Substitutions in a minibinder against an AsnC family transcriptional regulator

The target is an AsnC family transcriptional regulator from Pararhodobacter oceanensis.

Target sequence, possibly a single domain: MQCVFVQFRCTPGKTYEVATAIYDREIVSELFSTSGDWDLIAKVYIPDDADVGHYLSENLFDVPHISRTLTTMTYKAF

Starting binder sequence: SGVEEEFRILLFVPRKISKKNRREADRIVRSLRRLASKFPNVSVVVLYGESPDDYEAFKNNPAAYARKLQSQ

The two are predicted to dock like this:
């Protein structure tokens, strides 16, 4: 199981709706509200047997009210 | 559509990893590059670090670390 961090910038006033939609997809181990340039940070599980690009597109790309994302991945070595 | 501006993906790969782990990381890189070729609003940057300090720098501020490496 791989873990990635996704930061979201949401349409103003829609952060709660976005957070709910992400949570309902059951791919998130932790979800935090933040201040500054990003509105939400999620820790997302990716199954070891999943194609990473397909998994991200299938689960995140159709969530409404997201204006930007930054996905940060590290490969496990340390 | 839910995302109308940009999906950006930063992937850090340590250079000091096993051959098995490197093959798996290469598989992930190929998957992400296929994603970026399929969706015009997706960009992928793969960063190869040389030390544990590189990993910690990336983890603490991925965007700043990526800019540093691209300026070298």
């Amino acid at each position: 199981m791989q873990c990635v961090f996704v930061q979201f910038r949401c349409t103003p006033g829609k952060t709660y709706e976005v957070a709910t939609a992400i949570y309902d997809r059951e791919i998130v181990s932790e979800l935090f509200s933040t201040s500054g340039d990003w509105d939400l940070i999620a820790k997302v599980y990716i199954p070891d047997d999943a194609d990473v690009g397909h998994y991200l597109s299938e689960n995140l790309f159709d969530v409404p009210h997201i204006s930007r994302t930054l996905t940060t991945m590290t490969y496990k070595a340390f | 559509s839910g995302v109308e501006e940009e999906f950006r993906i930063l992937l850090f790969v340590p250079r000091k990893i096993s051959k098995k782990n490197r093959r798996e990381a290469d598989r992930i890189v190929r998957s992400l590059r296929r994603l970026a070729s399929k969706f015009p609003n997706v960009s992928v940057v793969v960063l190869y670090g040389e030390s544990p300090d590189d990993y910690e720098a990336f983890k603490n501020n991925p965007a700043a670390y990526a800019r540093k490496l691209q300026s070298q």

All structures here are computed, and every statement about binding is a prediction drawn from a modeled interface rather than a measurement.

The first step, E6K+E50D, is predicted to strengthen binding. In the loop leading into the binder's first strand, E6 makes only backbone hydrogen bonds with target T69. K6 keeps that pairing, adds a hydrogen bond to the backbone of target I66, and lies against I66 and S67. Binder E50 has no lasting contact, and D50 only grazes target F78. The contacts point to the lysine, but the pair's effects are not separated. Both substitutions enter the parent sequence, the design on which subsequent steps build.

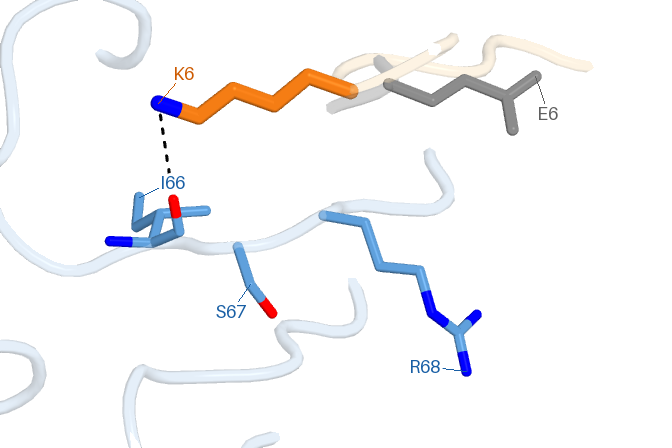
E6K near target I66, S67 and R68, with the old side chain gray, the new one orange and target residues blue. Dashes in these pictures mark polar contacts in a single prediction; the description keeps to bonds found in a majority of the models.

V42I, in the binder's second strand, is predicted to weaken binding. V42 rests against target F61, whereas I42 makes no stable contact, and binder L35 and F39 lose F61 too. The extra carbon may disturb the hydrophobic cluster around that ring. The parent sequence keeps valine.

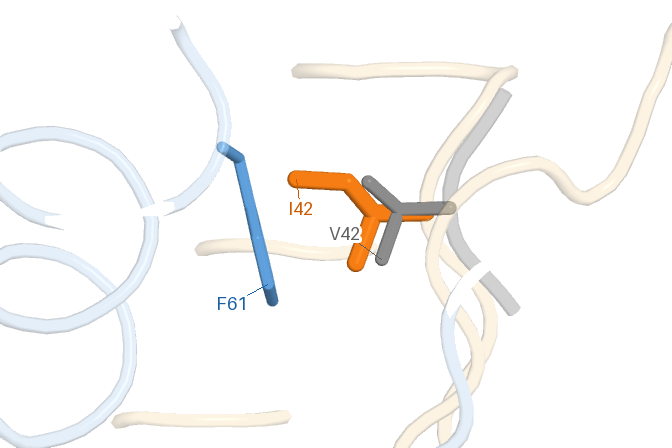
V42I beside target F61.

With R8E+L35F, predicted binding weakens sharply. Binder R8 pairs its backbone with target T69 and T71 and leans on L70. E8 forms a salt bridge with target R68, but pairs with S67 and T69 instead, so the strand has slipped along its partner. In the binder's first helix, position 35 trades target G53 for S57 while keeping F61. The new salt bridge does not rescue the shifted pose, and neither substitution is kept.

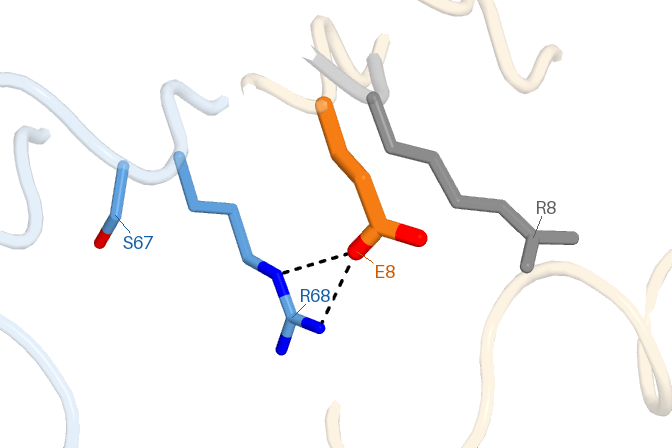
R8E with target S67 and R68, the old binder superimposed on the new pose.

L32F is also predicted to weaken binding greatly. L32, on the binder's first helix, touches target V52, and with phenylalanine there the complex cannot be modeled reliably. A rigid ring is probably too bulky for this space, so leucine stays.

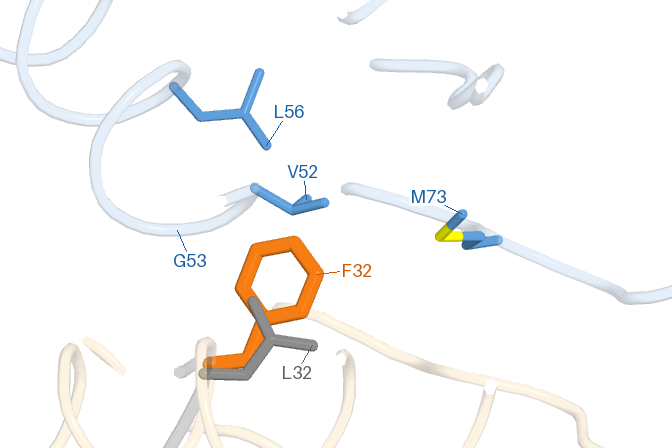
L32F among target V52, G53, L56 and M73.

For L35H, the prediction is much weaker binding. Binder L35 lies against target G53 and F61, while the histidine variant finds no dependable placement. Glycine lets a neighboring helix approach closely, and an imidazole ring may fit that approach poorly. The substitution is dropped.

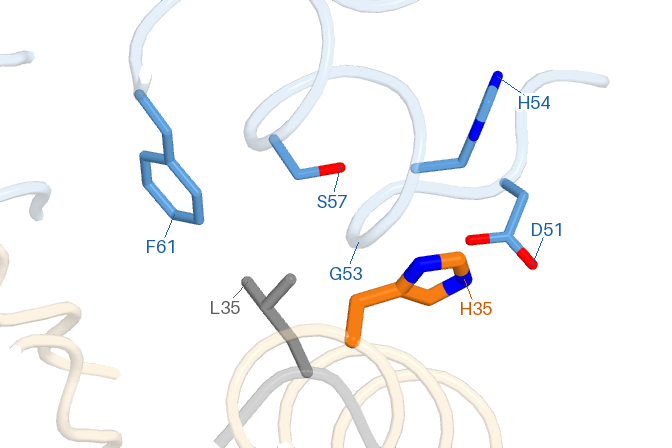
L35H with target D51, G53, H54, S57 and F61.

L35Y is predicted to weaken binding severely and is dropped as well. The leucine's contacts with target G53 and F61 again give way to an uncertain pose. Phenylalanine, histidine and tyrosine all fare badly here, which suggests a problem with rings, although phenylalanine appears only alongside R8E.

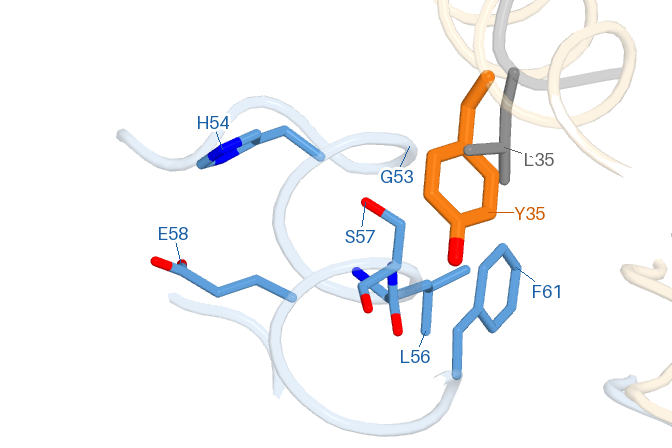
L35Y overlaid on the parent pose, with target G53, H54, L56, S57, E58 and F61.

K6D brings a large predicted weakening. Binder D6 pairs its backbone with target S67 and T69 and touches R68, but gives up the lysine's hydrogen bond and packing with I66. At the strand's other end, binder F12 loses its backbone pairing with target Y75. The short acid seems unable to replace lysine's reach and hydrogen-bond donor, so K6 remains.

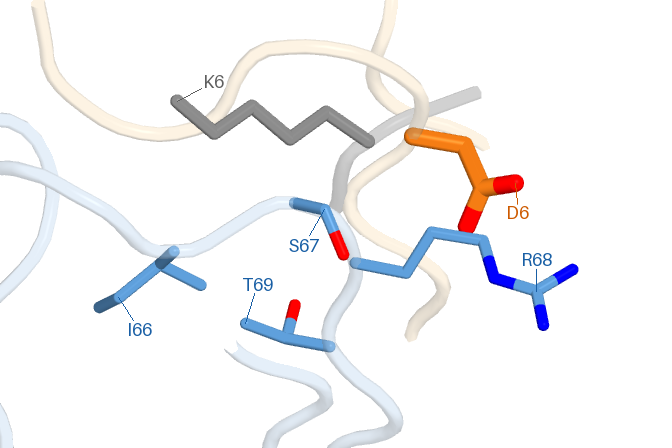
K6D alongside target I66, S67, R68 and T69.

L10F, midway along the binder's first strand, is predicted to weaken binding drastically. L10 pairs its backbone with target T71 and M73 while its side chain meets L70 and T72. The F10 variant has no trustworthy pose, perhaps because the ring crowds the paired strands apart. It is not adopted.

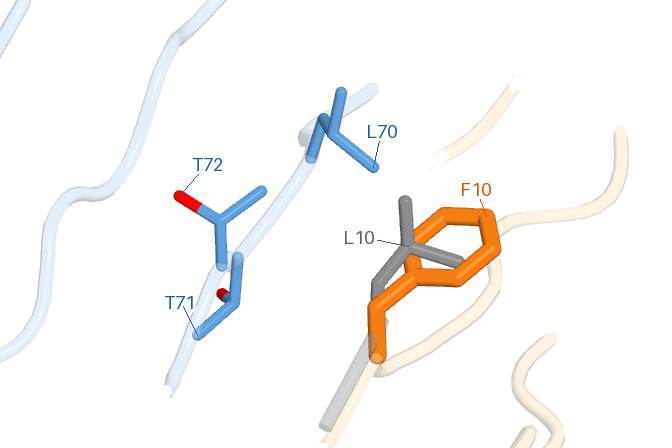
L10F overlaid on the parent pose, with target L70, T71 and T72.

Predicted binding weakens with F58H, in the binder's second helix. F58 covers target T72 and M73, whereas H58 only brushes T74, and binder Y55 loses target A77. A smaller, more polar ring appears to cover this stretch less well. Phenylalanine is retained.

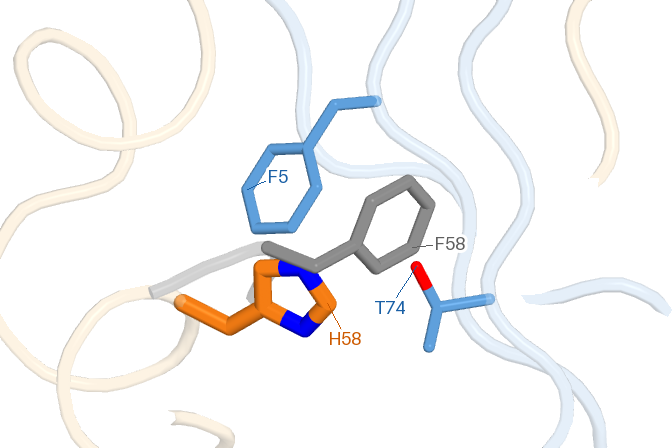
F58H with target F5 and T74, the old binder superimposed on the new pose.

L10I is predicted to leave binding essentially unchanged. Binder I10 preserves the backbone bonds to target T71 and M73 and the packing on L70, losing only T72. Set beside L10F, this suggests that the site tolerates different branching at the same size, but not a large ring. The parent sequence keeps L10.

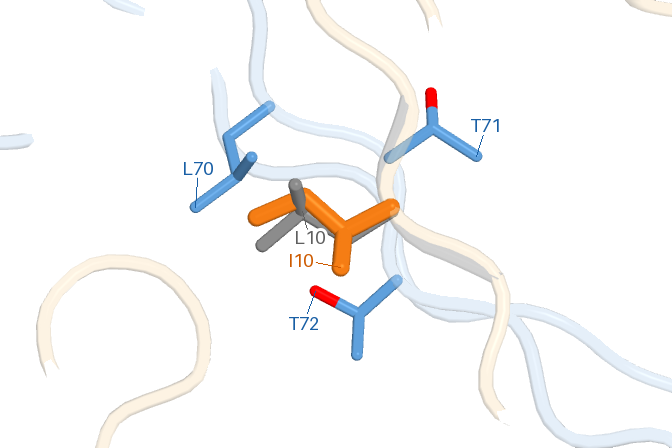
L10I against target L70, T71 and T72.

The K6H+F12L step is predicted to weaken binding heavily. It alters both ends of the binder's pairing strand, where K6 holds target I66 and S67, and F12 pairs with M73 and Y75 while touching T74 and F78. No credible pose results, so the loss cannot be assigned to either substitution, and both are discarded.

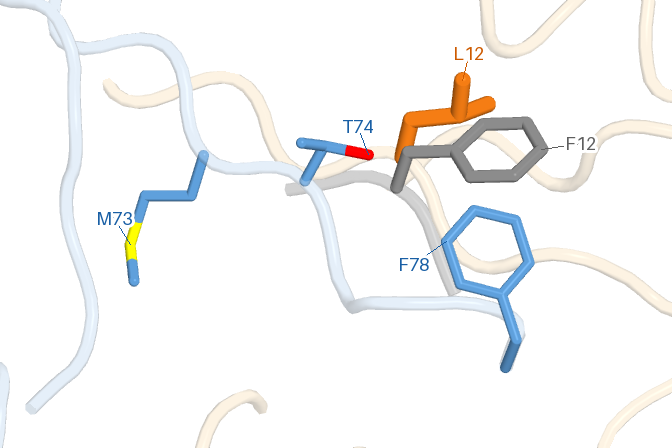
F12L near target M73, T74 and F78.

K6Y+F7R likewise gives far weaker predicted binding. Besides removing the lysine that bonds to target I66, it puts a charge in place of binder F7, which sits against target F61 and T69. The model cannot settle on a complex. Either substitution could be responsible, and neither goes forward.

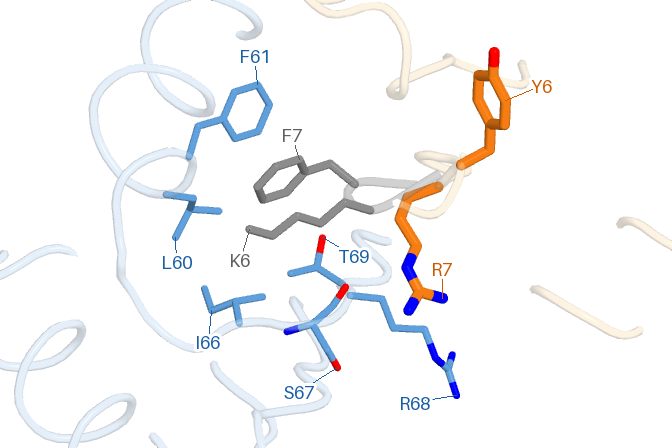
K6Y+F7R overlaid on the parent pose, with target L60, F61 and I66 through T69.

R8L is predicted to weaken binding substantially, and arginine stays. Leucine could in principle preserve binder R8's backbone bonds to target T69 and T71 and its packing on L70, yet the variant has no reliable pose. The contacts do not explain this result.

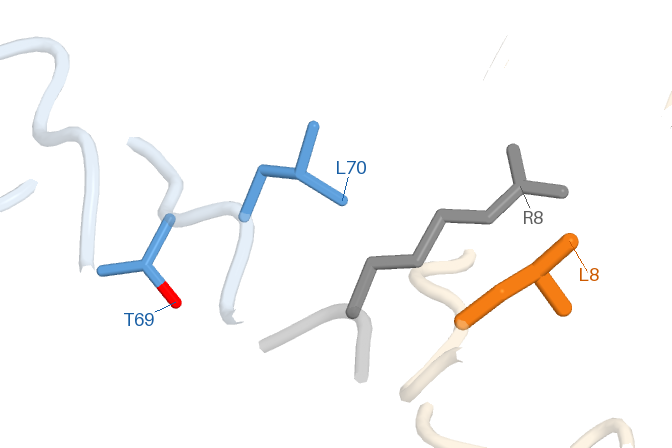
R8L overlaid on the parent pose, with target T69 and L70.

A25Y+F58Y is predicted to cause a steep drop in binding strength. In the binder's first helix, A25 fits against target Y75, while the much larger Y25 only skims Y75 and K76. Binder Y58 loses target T72 and M73. The pose moves and binder F12 no longer pairs with Y75, as might follow from crowding. The parent sequence is unchanged.

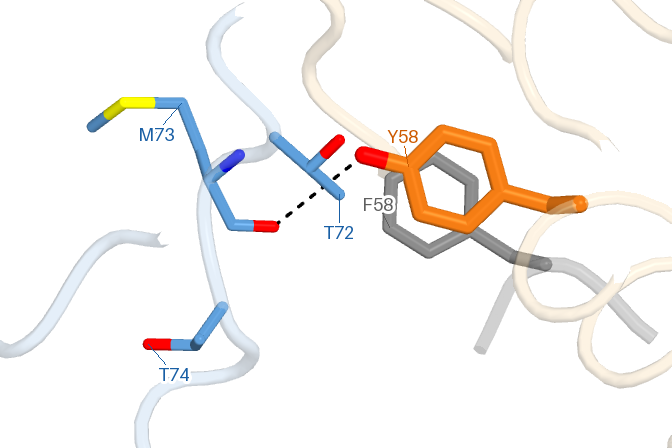
F58Y with target T72, M73 and T74.

F7E is predicted to weaken binding profoundly and is not kept. The binder strand loses the ring that contacts target F61 and T69, and no convincing pose remains. Together with the variant containing F7R, this suggests that the patch around F61 needs a hydrophobic partner and accommodates charge poorly.

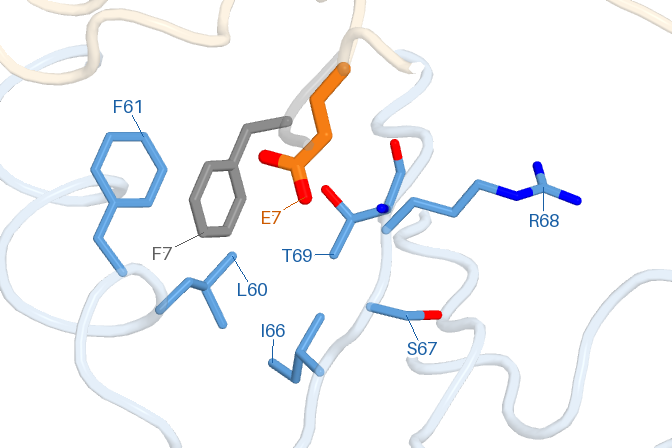
F7E overlaid on the parent pose, with target L60, F61 and I66 through T69.

On its own, F58Y is predicted to weaken binding, though less than when joined by A25Y, implying that Y25 adds a penalty. Binder Y58 makes only marginal contact with target T72, and binder L10 and P62 lose that residue too. As with histidine, a polar group on the ring seems unsuited to this packing, so F58 stays.

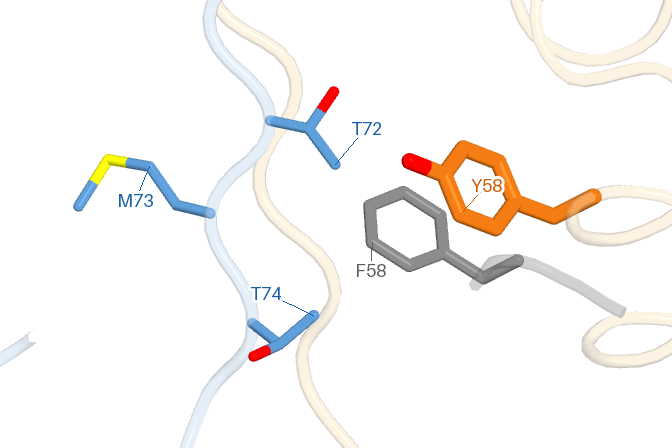
F58Y beside target T72, M73 and T74.

L35E is predicted to strengthen binding. Binder E35 gives up the leucine's contact with target F61 but keeps G53, adds packing on H54 and S57, and hydrogen bonds to S57. Binder L32 also reaches target M73. Unlike the rings tried here, a slender, flexible glutamate can apparently lie along the target helix and find a polar partner. It joins the parent sequence.

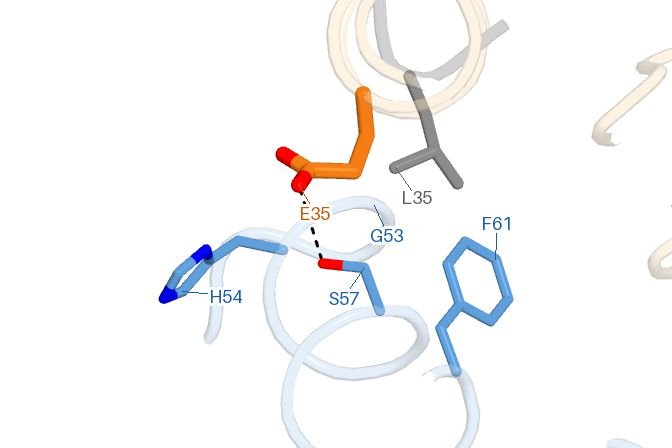
L35E with target G53, H54, S57 and F61.

I28D, in the same binder helix, is predicted to strengthen binding further and is carried forward. D28 retains the isoleucine's contacts with target V52 and Y75 and adds hydrogen bonds to Q2 and Y75. Binder L11 and P14 now meet Y75, while I17 and N21 release it. The carboxylate probably helps by satisfying polar groups that isoleucine cannot bond to.

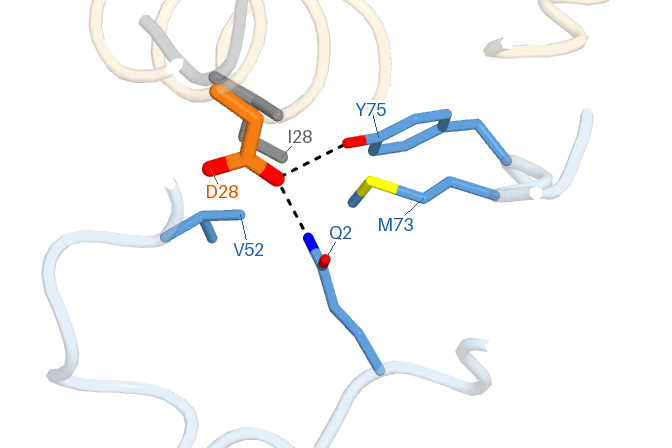
I28D among target Q2, V52, M73 and Y75.

The best design overall carries E6K+I28D+L35E+E50D. It has a confidently modeled interface and is predicted to bind far more strongly than the starting binder.

Final binder sequence: SGVEEKFRILLFVPRKISKKNRREADRDVRSLRREASKFPNVSVVVLYGDSPDDYEAFKNNPAAYARKLQSQ

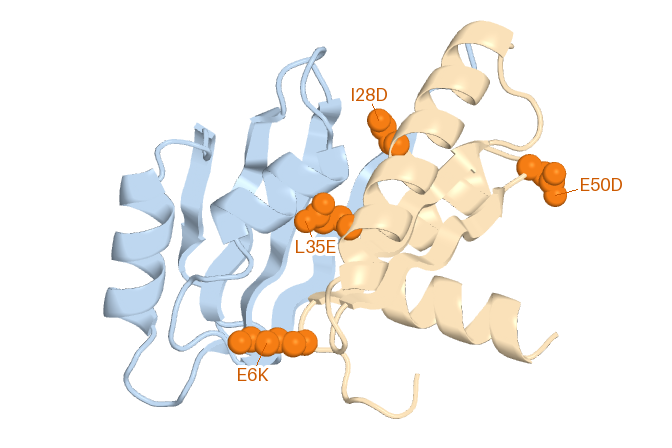
The whole final complex, with the target pale blue, the binder pale orange and side chains that differ from the start as orange spheres.

The predictions favor a binder that pairs a strand with target T69, T71, M73 and Y75, using the backbone of binder positions 6, 8, 10 and 12. Along it, they prefer lysine at 6 to reach the target's I66 backbone, phenylalanine at 7 against target F61, arginine at 8, and leucine or isoleucine at 10 against target L70. Binder V42 supports the F61 patch, and an unmodified phenylalanine ring at 58 covers target T72.

On the binder's first helix, the predictions favor a small residue at 25, leucine at 32, and acids where hydrogen-bond partners are within reach: D28 for target Q2 and Y75, and E35 for target S57. Binder S31 and R34 also engage target D51 in the model, though neither is varied. The predictions argue against rings at binder positions 10, 25, 32 and 35, aspartate at 6, charge at 7, leucine at 8, isoleucine at 42, polar rings at 58, and substitutions that shift the strand pairing.